Biochemist: A tryptophan on a strand, near a hydrophobic helix face, marks this site on the bifunctional DNA primase/polymerase from Flaviflexus.

The target sequence, possibly a single domain, is: MNSYDFAKDITTNDEDALTLWQIMTRAHHHEQTTEARLSTIEALKATAHWYAGHGHPVFPCVPGEKRPATAHGFKDATTDRAQIETWWTHIPAANIGLPTGHQFDVIDIDDIAAFDQVIAFVRDGHIPKPIGLATTPRGYHLYIPPTGLGNSTNVIPGVDYRGIGGYVLAAPSRLTNGRNYRWSWTQIGQQ

The starting minibinder, our first reference, is: SKYKQYVPTLELALYSKVPFSPDLYKMAIYVVKNADKKDPRFKELVKLMKENTDLFPKELLKII

The predicted pose of the binder on its target:
């Protein structure tokens, strides 16, 4: 299966398939020309398998972007090693999506002032004990046990909530501006 | 700066009862070595570390 046929299989229309194929082709060229970018690509497939091996479903996102590369978005997320191998073999630079609301929720923090408020909520017992902290291109993702809540924007200034019906990009995903997602610490590999 | 990023990261790890990885330990050393010892937030971090000595290697206690 060539890269265009793969793009068609995972999108809902030919225009999206062509757009995805063009992005995949451009990103693949760029990553092959730098050792740092090659190291990032190798980490993406290995880390996608790492998440899935610990029971966390994954799905590919468009290289350098946040949007899903799958026909049904985050609903296509899986722990199936063969499917994950197929996805990252055809889109080596795909970012890693993790659905929220089932294995964990994510508090999406936009700035340092919002971060201080969230820290106080954790200290005071208003937020369940966190299980991970990642830096993101614009701030932080705080992983917590799932609460049963859905998605909410601006739950306090500078903070979004990612729950049921949502997803996040996970480390070591990277945006086109070169900014990335990195774990500060995590326990999501613990069962 | 690194200091401004590391302090909140360490606070969250301690409140979350996270055993220090090598990366968290390195962050803690950096913060202790670069802190204004009179900064109230740093003093509170040291207090929090002393309340959670089971989360990190005892060698860190020698420098706080």

How do they meet?

Structural biologist: The binder's first helix lies across target F115, I119, V122 and L133 and reaches that tryptophan, W185. All structures here are computed, so every effect on binding is a prediction rather than a measurement.

Biochemist: What does L12→M + Y15→F + R41→I do to the binder?

Structural biologist: Predicted binding is greatly reduced, and no reliable pose emerges. In the reference, binder L12 sits among those hydrophobic residues, Y15 rests against target I119 and R123, and R41, in the third helix, forms a salt bridge with target D116. Isoleucine cannot make that bridge, but any of the mutations could contribute.

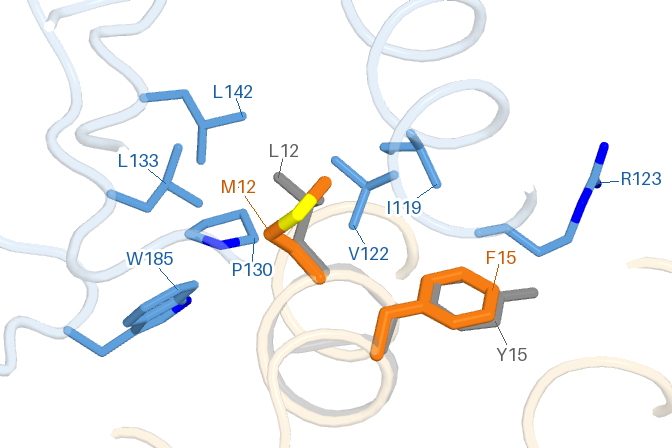
L12→M + Y15→F near target I119, V122 and R123, with old side chains gray, new ones orange and target residues blue. Dashes in these pictures mark polar contacts in a single prediction; the description keeps to bonds found in a majority of the models.

Biochemist: And Y15→I + R41→F?

Structural biologist: This candidate is predicted to bind far worse. Keeping binder L12 is not enough to hold a pose when the tyrosine ring and arginine charge both go.

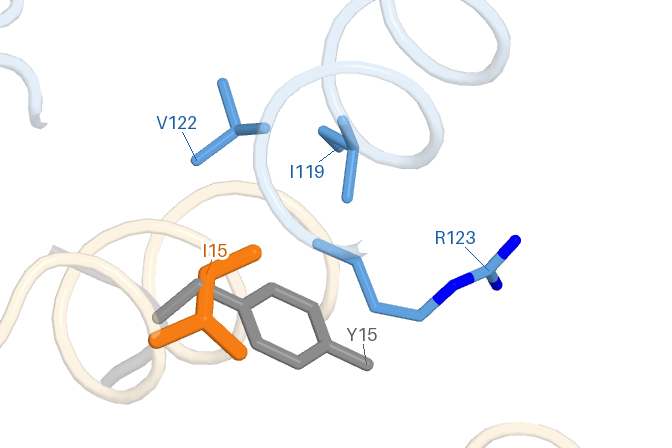
Y15→I beside target I119, V122 and R123.

Biochemist: What about L12→F + L24→F + R41→E?

Structural biologist: The modelled interface deteriorates sharply, leaving the placement uncertain. Binder L24, in the second helix, normally touches target W185. Larger rings may crowd the interface, and glutamate could repel target D116.

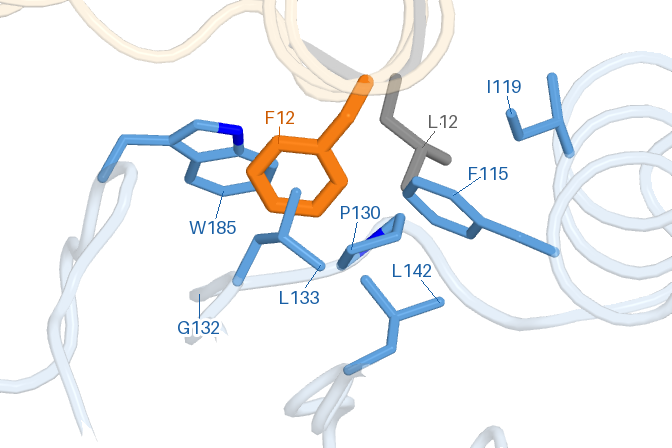
L12→F among target F115, I119, L133 and L142.

Biochemist: How does E11→W + Y15→W fare?

Structural biologist: It is predicted to bind worse. Binder E11 only grazes target I119, whereas W11 covers I119, V122 and R123, and binder W15 meets the latter two. The binder shifts, its E44 pairing with target R123 while its S16 leaves target P130. That displacement may outweigh the added packing.

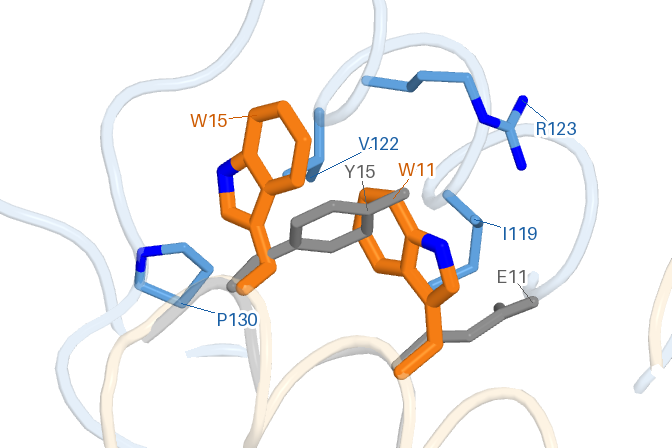
E11→W + Y15→W near target I119, V122 and R123.

Biochemist: And Y15→T + S16→W + L24→M?

Structural biologist: These are predicted to be very harmful, with no dependable pose even though binder R41 remains. Binder S16 normally fits against target P130 and W185, where tryptophan may be too large, although the other mutations could matter as much.

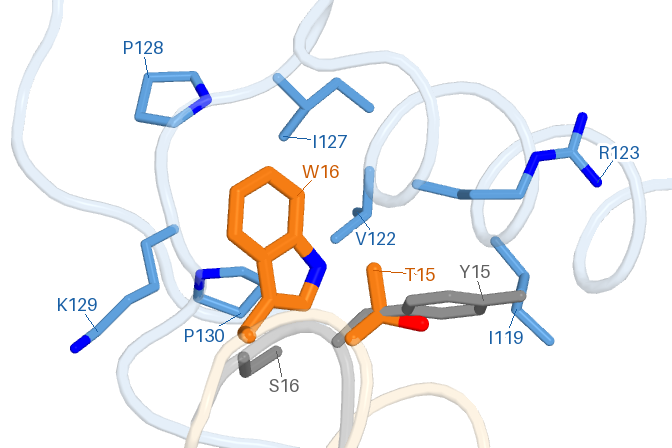
Y15→T + S16→W near target R123, K129 and P130.

Biochemist: What happens with Q5→K + P19→S + R41→Y?

Structural biologist: Predicted binding is much reduced, and the pose is unresolved. Binder Q5 and P19 merely brush target Y140 and Q187, respectively, so the lost salt bridge is the likelier cause.

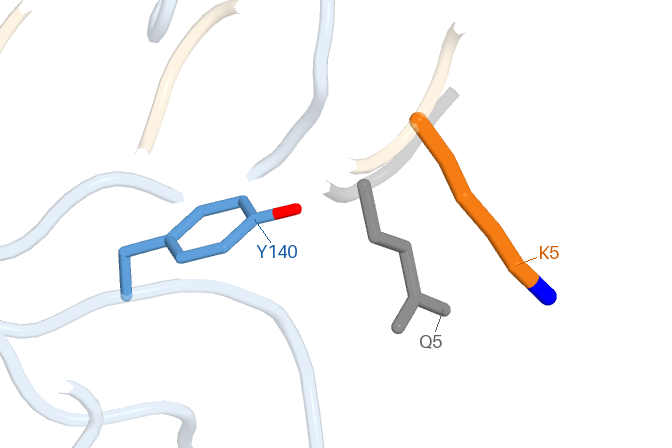
Q5→K beside target Y140.

Biochemist: And with S16→G + M27→Y + R41→N?

Structural biologist: The candidate is predicted to bind far worse and cannot be placed reliably. Binder M27 has no consistent target contact to lose, but glycine may loosen the first helix, and asparagine offers target D116 no charge.

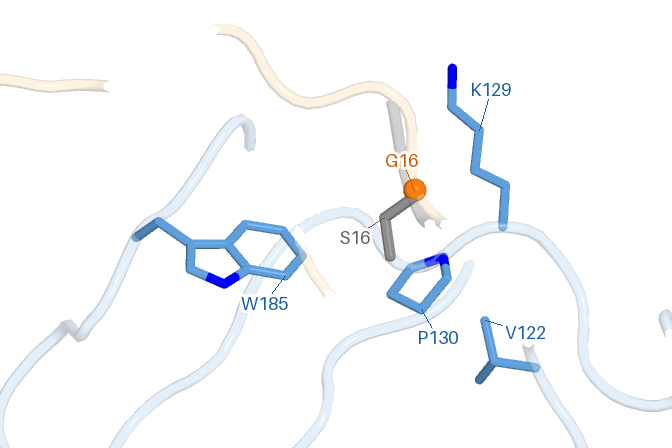
S16→G near target P130 and W185.

Biochemist: What does L12→I + K26→E do?

Structural biologist: Predicted binding is essentially unchanged, and the reference stays. Binder I12 keeps target F115, I119 and V122 while trading L133 for W185, suggesting some tolerance for a similar aliphatic side chain. Neither residue at binder position 26 steadily touches the target.

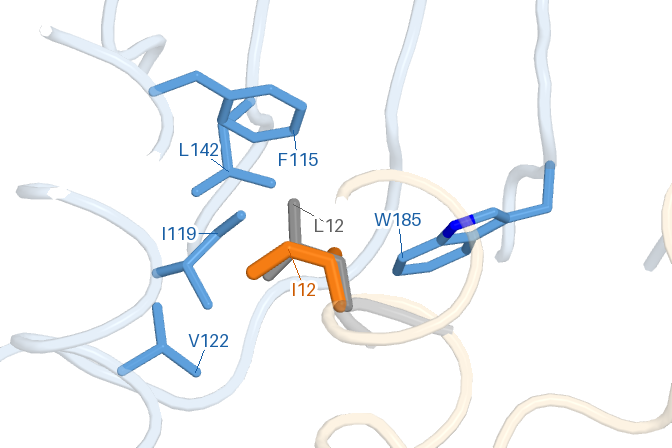
L12→I among target F115, I119, V122 and W185.

Biochemist: How about P8→A + K17→W + R41→E?

Structural biologist: The modelled interface deteriorates severely, with no clear pose. In the reference, binder P8 touches target F115, and binder K17, in a loop, touches target K129. Both change, but charge reversal opposite target D116 is again a suspect.

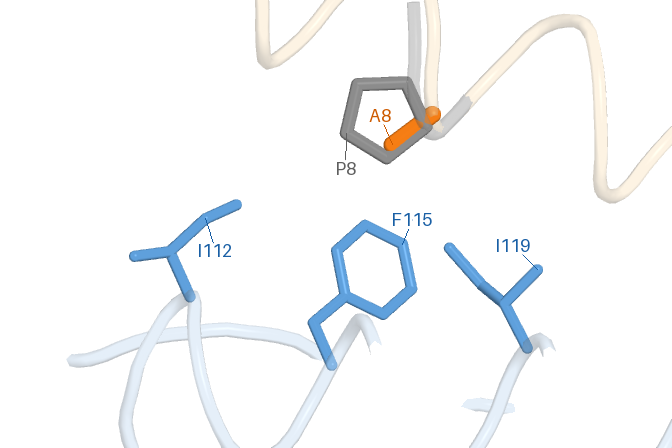
P8→A near target I112, F115 and I119.

Biochemist: And T9→I + L12→I?

Structural biologist: The pair is predicted to be harmful. Binder I9 keeps target L133 and adds S184, while binder I12 exchanges target L133 for L142. The pose moves, bringing binder P22 and Y25 against target A27 and L20, but also binder E59 near target D16. Those like charges may contribute to the loss.

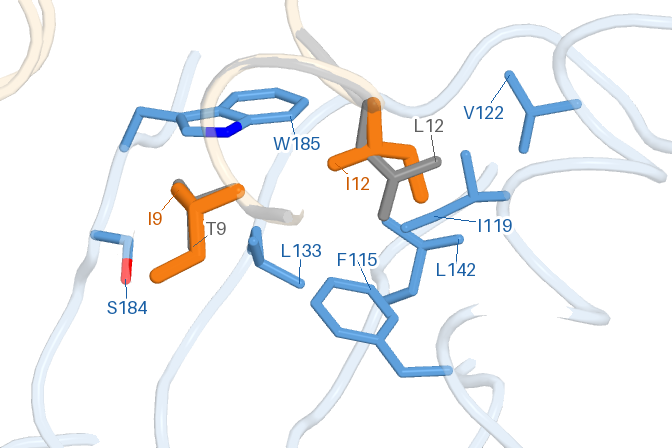
T9→I + L12→I near target L133, L142 and S184.

Biochemist: What about E11→L + A13→F + R41→K?

Structural biologist: Predicted binding is greatly reduced, without a trustworthy pose. Binder A13 lies against target W185, where phenylalanine may not fit. Keeping a positive charge at binder position 41 is insufficient in this combination.

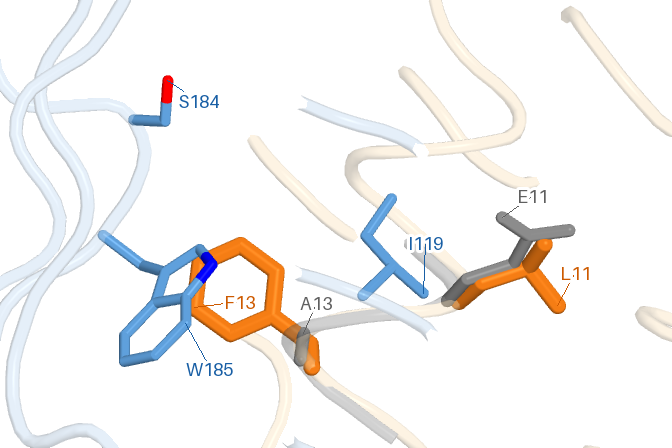
E11→L + A13→F near target I119, S184 and W185.

Biochemist: How does P8→R + K17→G fare?

Structural biologist: It is predicted to bind far better and becomes the reference. Where proline touches only target F115, binder R8 stretches along target I112, F115 and I119 and forms a salt bridge with D116. Arginine's long stem and charged tip suit a hydrophobic patch bordered by an acid. Binder G17 gives up the contact with target K129. The arginine seems the likelier contributor, though neither mutation is isolated.

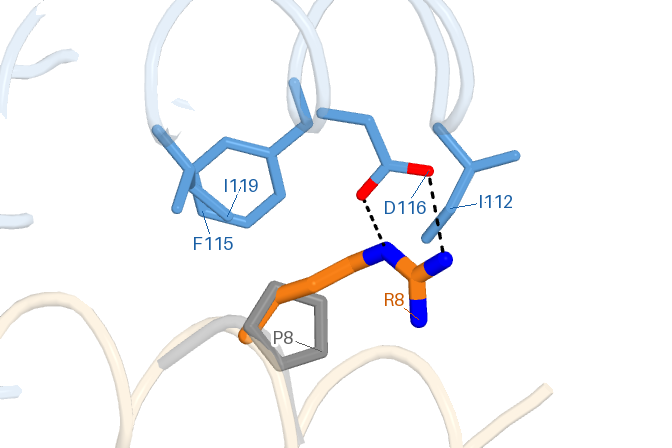
P8→R beside target I112, F115, D116 and I119.

Biochemist: From there, what does R8→K + E11→K do?

Structural biologist: It is predicted to be very harmful. Binder K8 keeps the arginine's partners, salt bridge included, while K11 has no steady contact. However, the pose shifts, separating binder S16 from target W185 and binder R41 from target D116. These indirect losses may explain the drop.

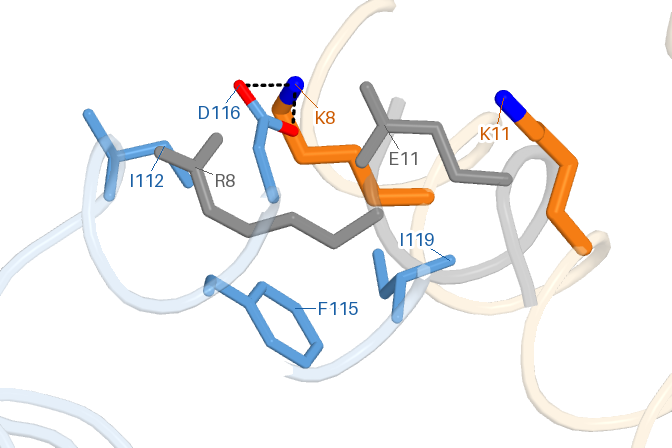
R8→K + E11→K near target F115, D116 and I119.

Biochemist: And T9→F + Y15→D + R41→N?

Structural biologist: This candidate is predicted to bind much worse, with no settled pose despite binder R8. Phenylalanine may crowd target L133, aspartate is a poor match for target I119, and the salt bridge from binder position 41 is gone.

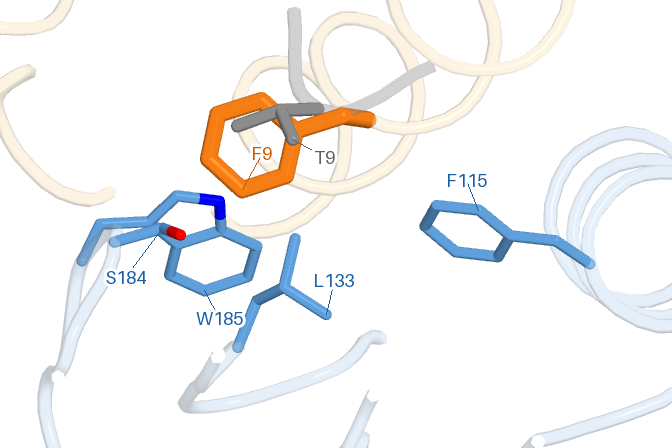
T9→F near target F115, L133 and W185.

Biochemist: What about T9→I + A13→T + S21→N?

Structural biologist: The modelled interface improves, making this the reference. Binder I9 touches target Y140 as well as L133. Binder T13 keeps alanine's packing against target W185 and adds a hydrogen bond to it. In the binder's loop, position 21 leaves target N2 and hydrogen-bonds to the backbone of target S184. The credit cannot be divided, and T9→I also appears in an earlier, unfavorable pair, so context probably matters.

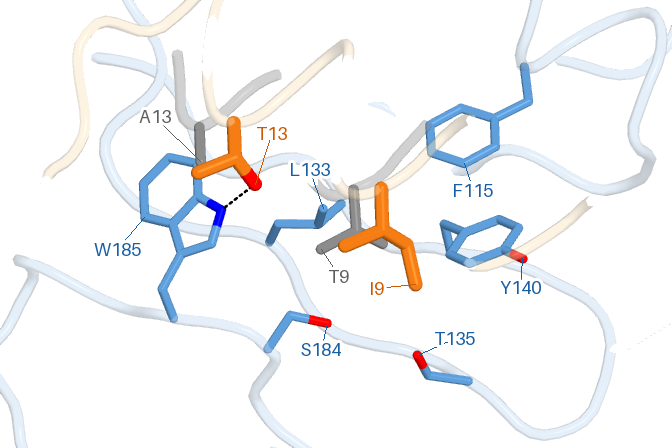
T9→I + A13→T near target L133, Y140 and W185.

Biochemist: And E11→Y + S16→A?

Structural biologist: Predicted binding is sharply reduced. Binder Y11 removes a negative charge near target D116 and lies against I119 and R123, while binder A16 keeps target W185 but loses P130. Binder Y15 moves from target I119 to V122, hydrogen-bonding to its backbone, and binder Q5 gains a hydrogen bond to target Y140. Meanwhile, binder L12 loses target L142, and binder D23 loses its hydrogen bond to target T25. The rearrangement may cost more than it gains, but the contacts do not clearly explain so large a drop.

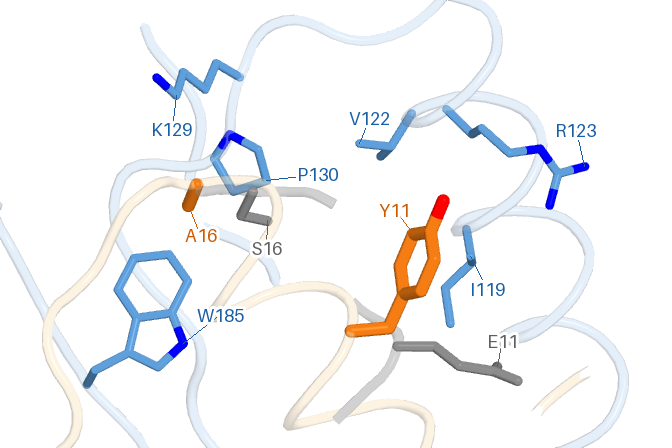
E11→Y + S16→A near target I119, R123, P130 and W185.

Biochemist: Which design is best overall?

Structural biologist: The one carrying P8→R + T9→I + A13→T + K17→G + S21→N, which is predicted to bind far better than the start, with a confidently modelled interface.

Its sequence is: SKYKQYVRILELTLYSGVPFNPDLYKMAIYVVKNADKKDPRFKELVKLMKENTDLFPKELLKII

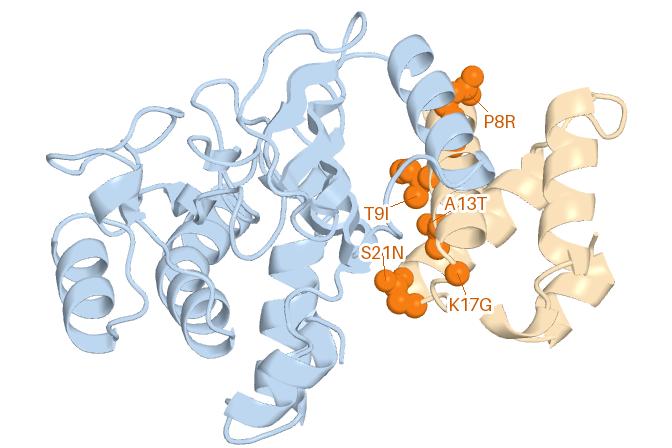
The final complex, with the target pale blue, the binder pale orange and side chains that differ from the start as orange spheres.

Biochemist: So what does this target want from a binder?

Structural biologist: The predictions favor a hydrophobic center with polar edges. An aliphatic side chain at binder position 12 covers target F115, I119 and V122, flanked by binder I9 on target L133 and Y140, and binder Y15 on target I119 and R123. Arginines at binder positions 8 and 41 both pair with target D116. Around target W185, the models favor the binder's small, polar T13 and S16 alongside its hydrophobic V18 and L24, with binder N21 and D23 hydrogen-bonding to target S184 and T25.

They argue against replacing binder R41: every candidate that does so loses its pose, although always with other mutations present. Combinations that replace binder Y15, or put aromatic rings at binder positions 9, 11, 12, 13 or 16, also fare poorly. Added packing is no guarantee of better predicted binding when it displaces existing contacts.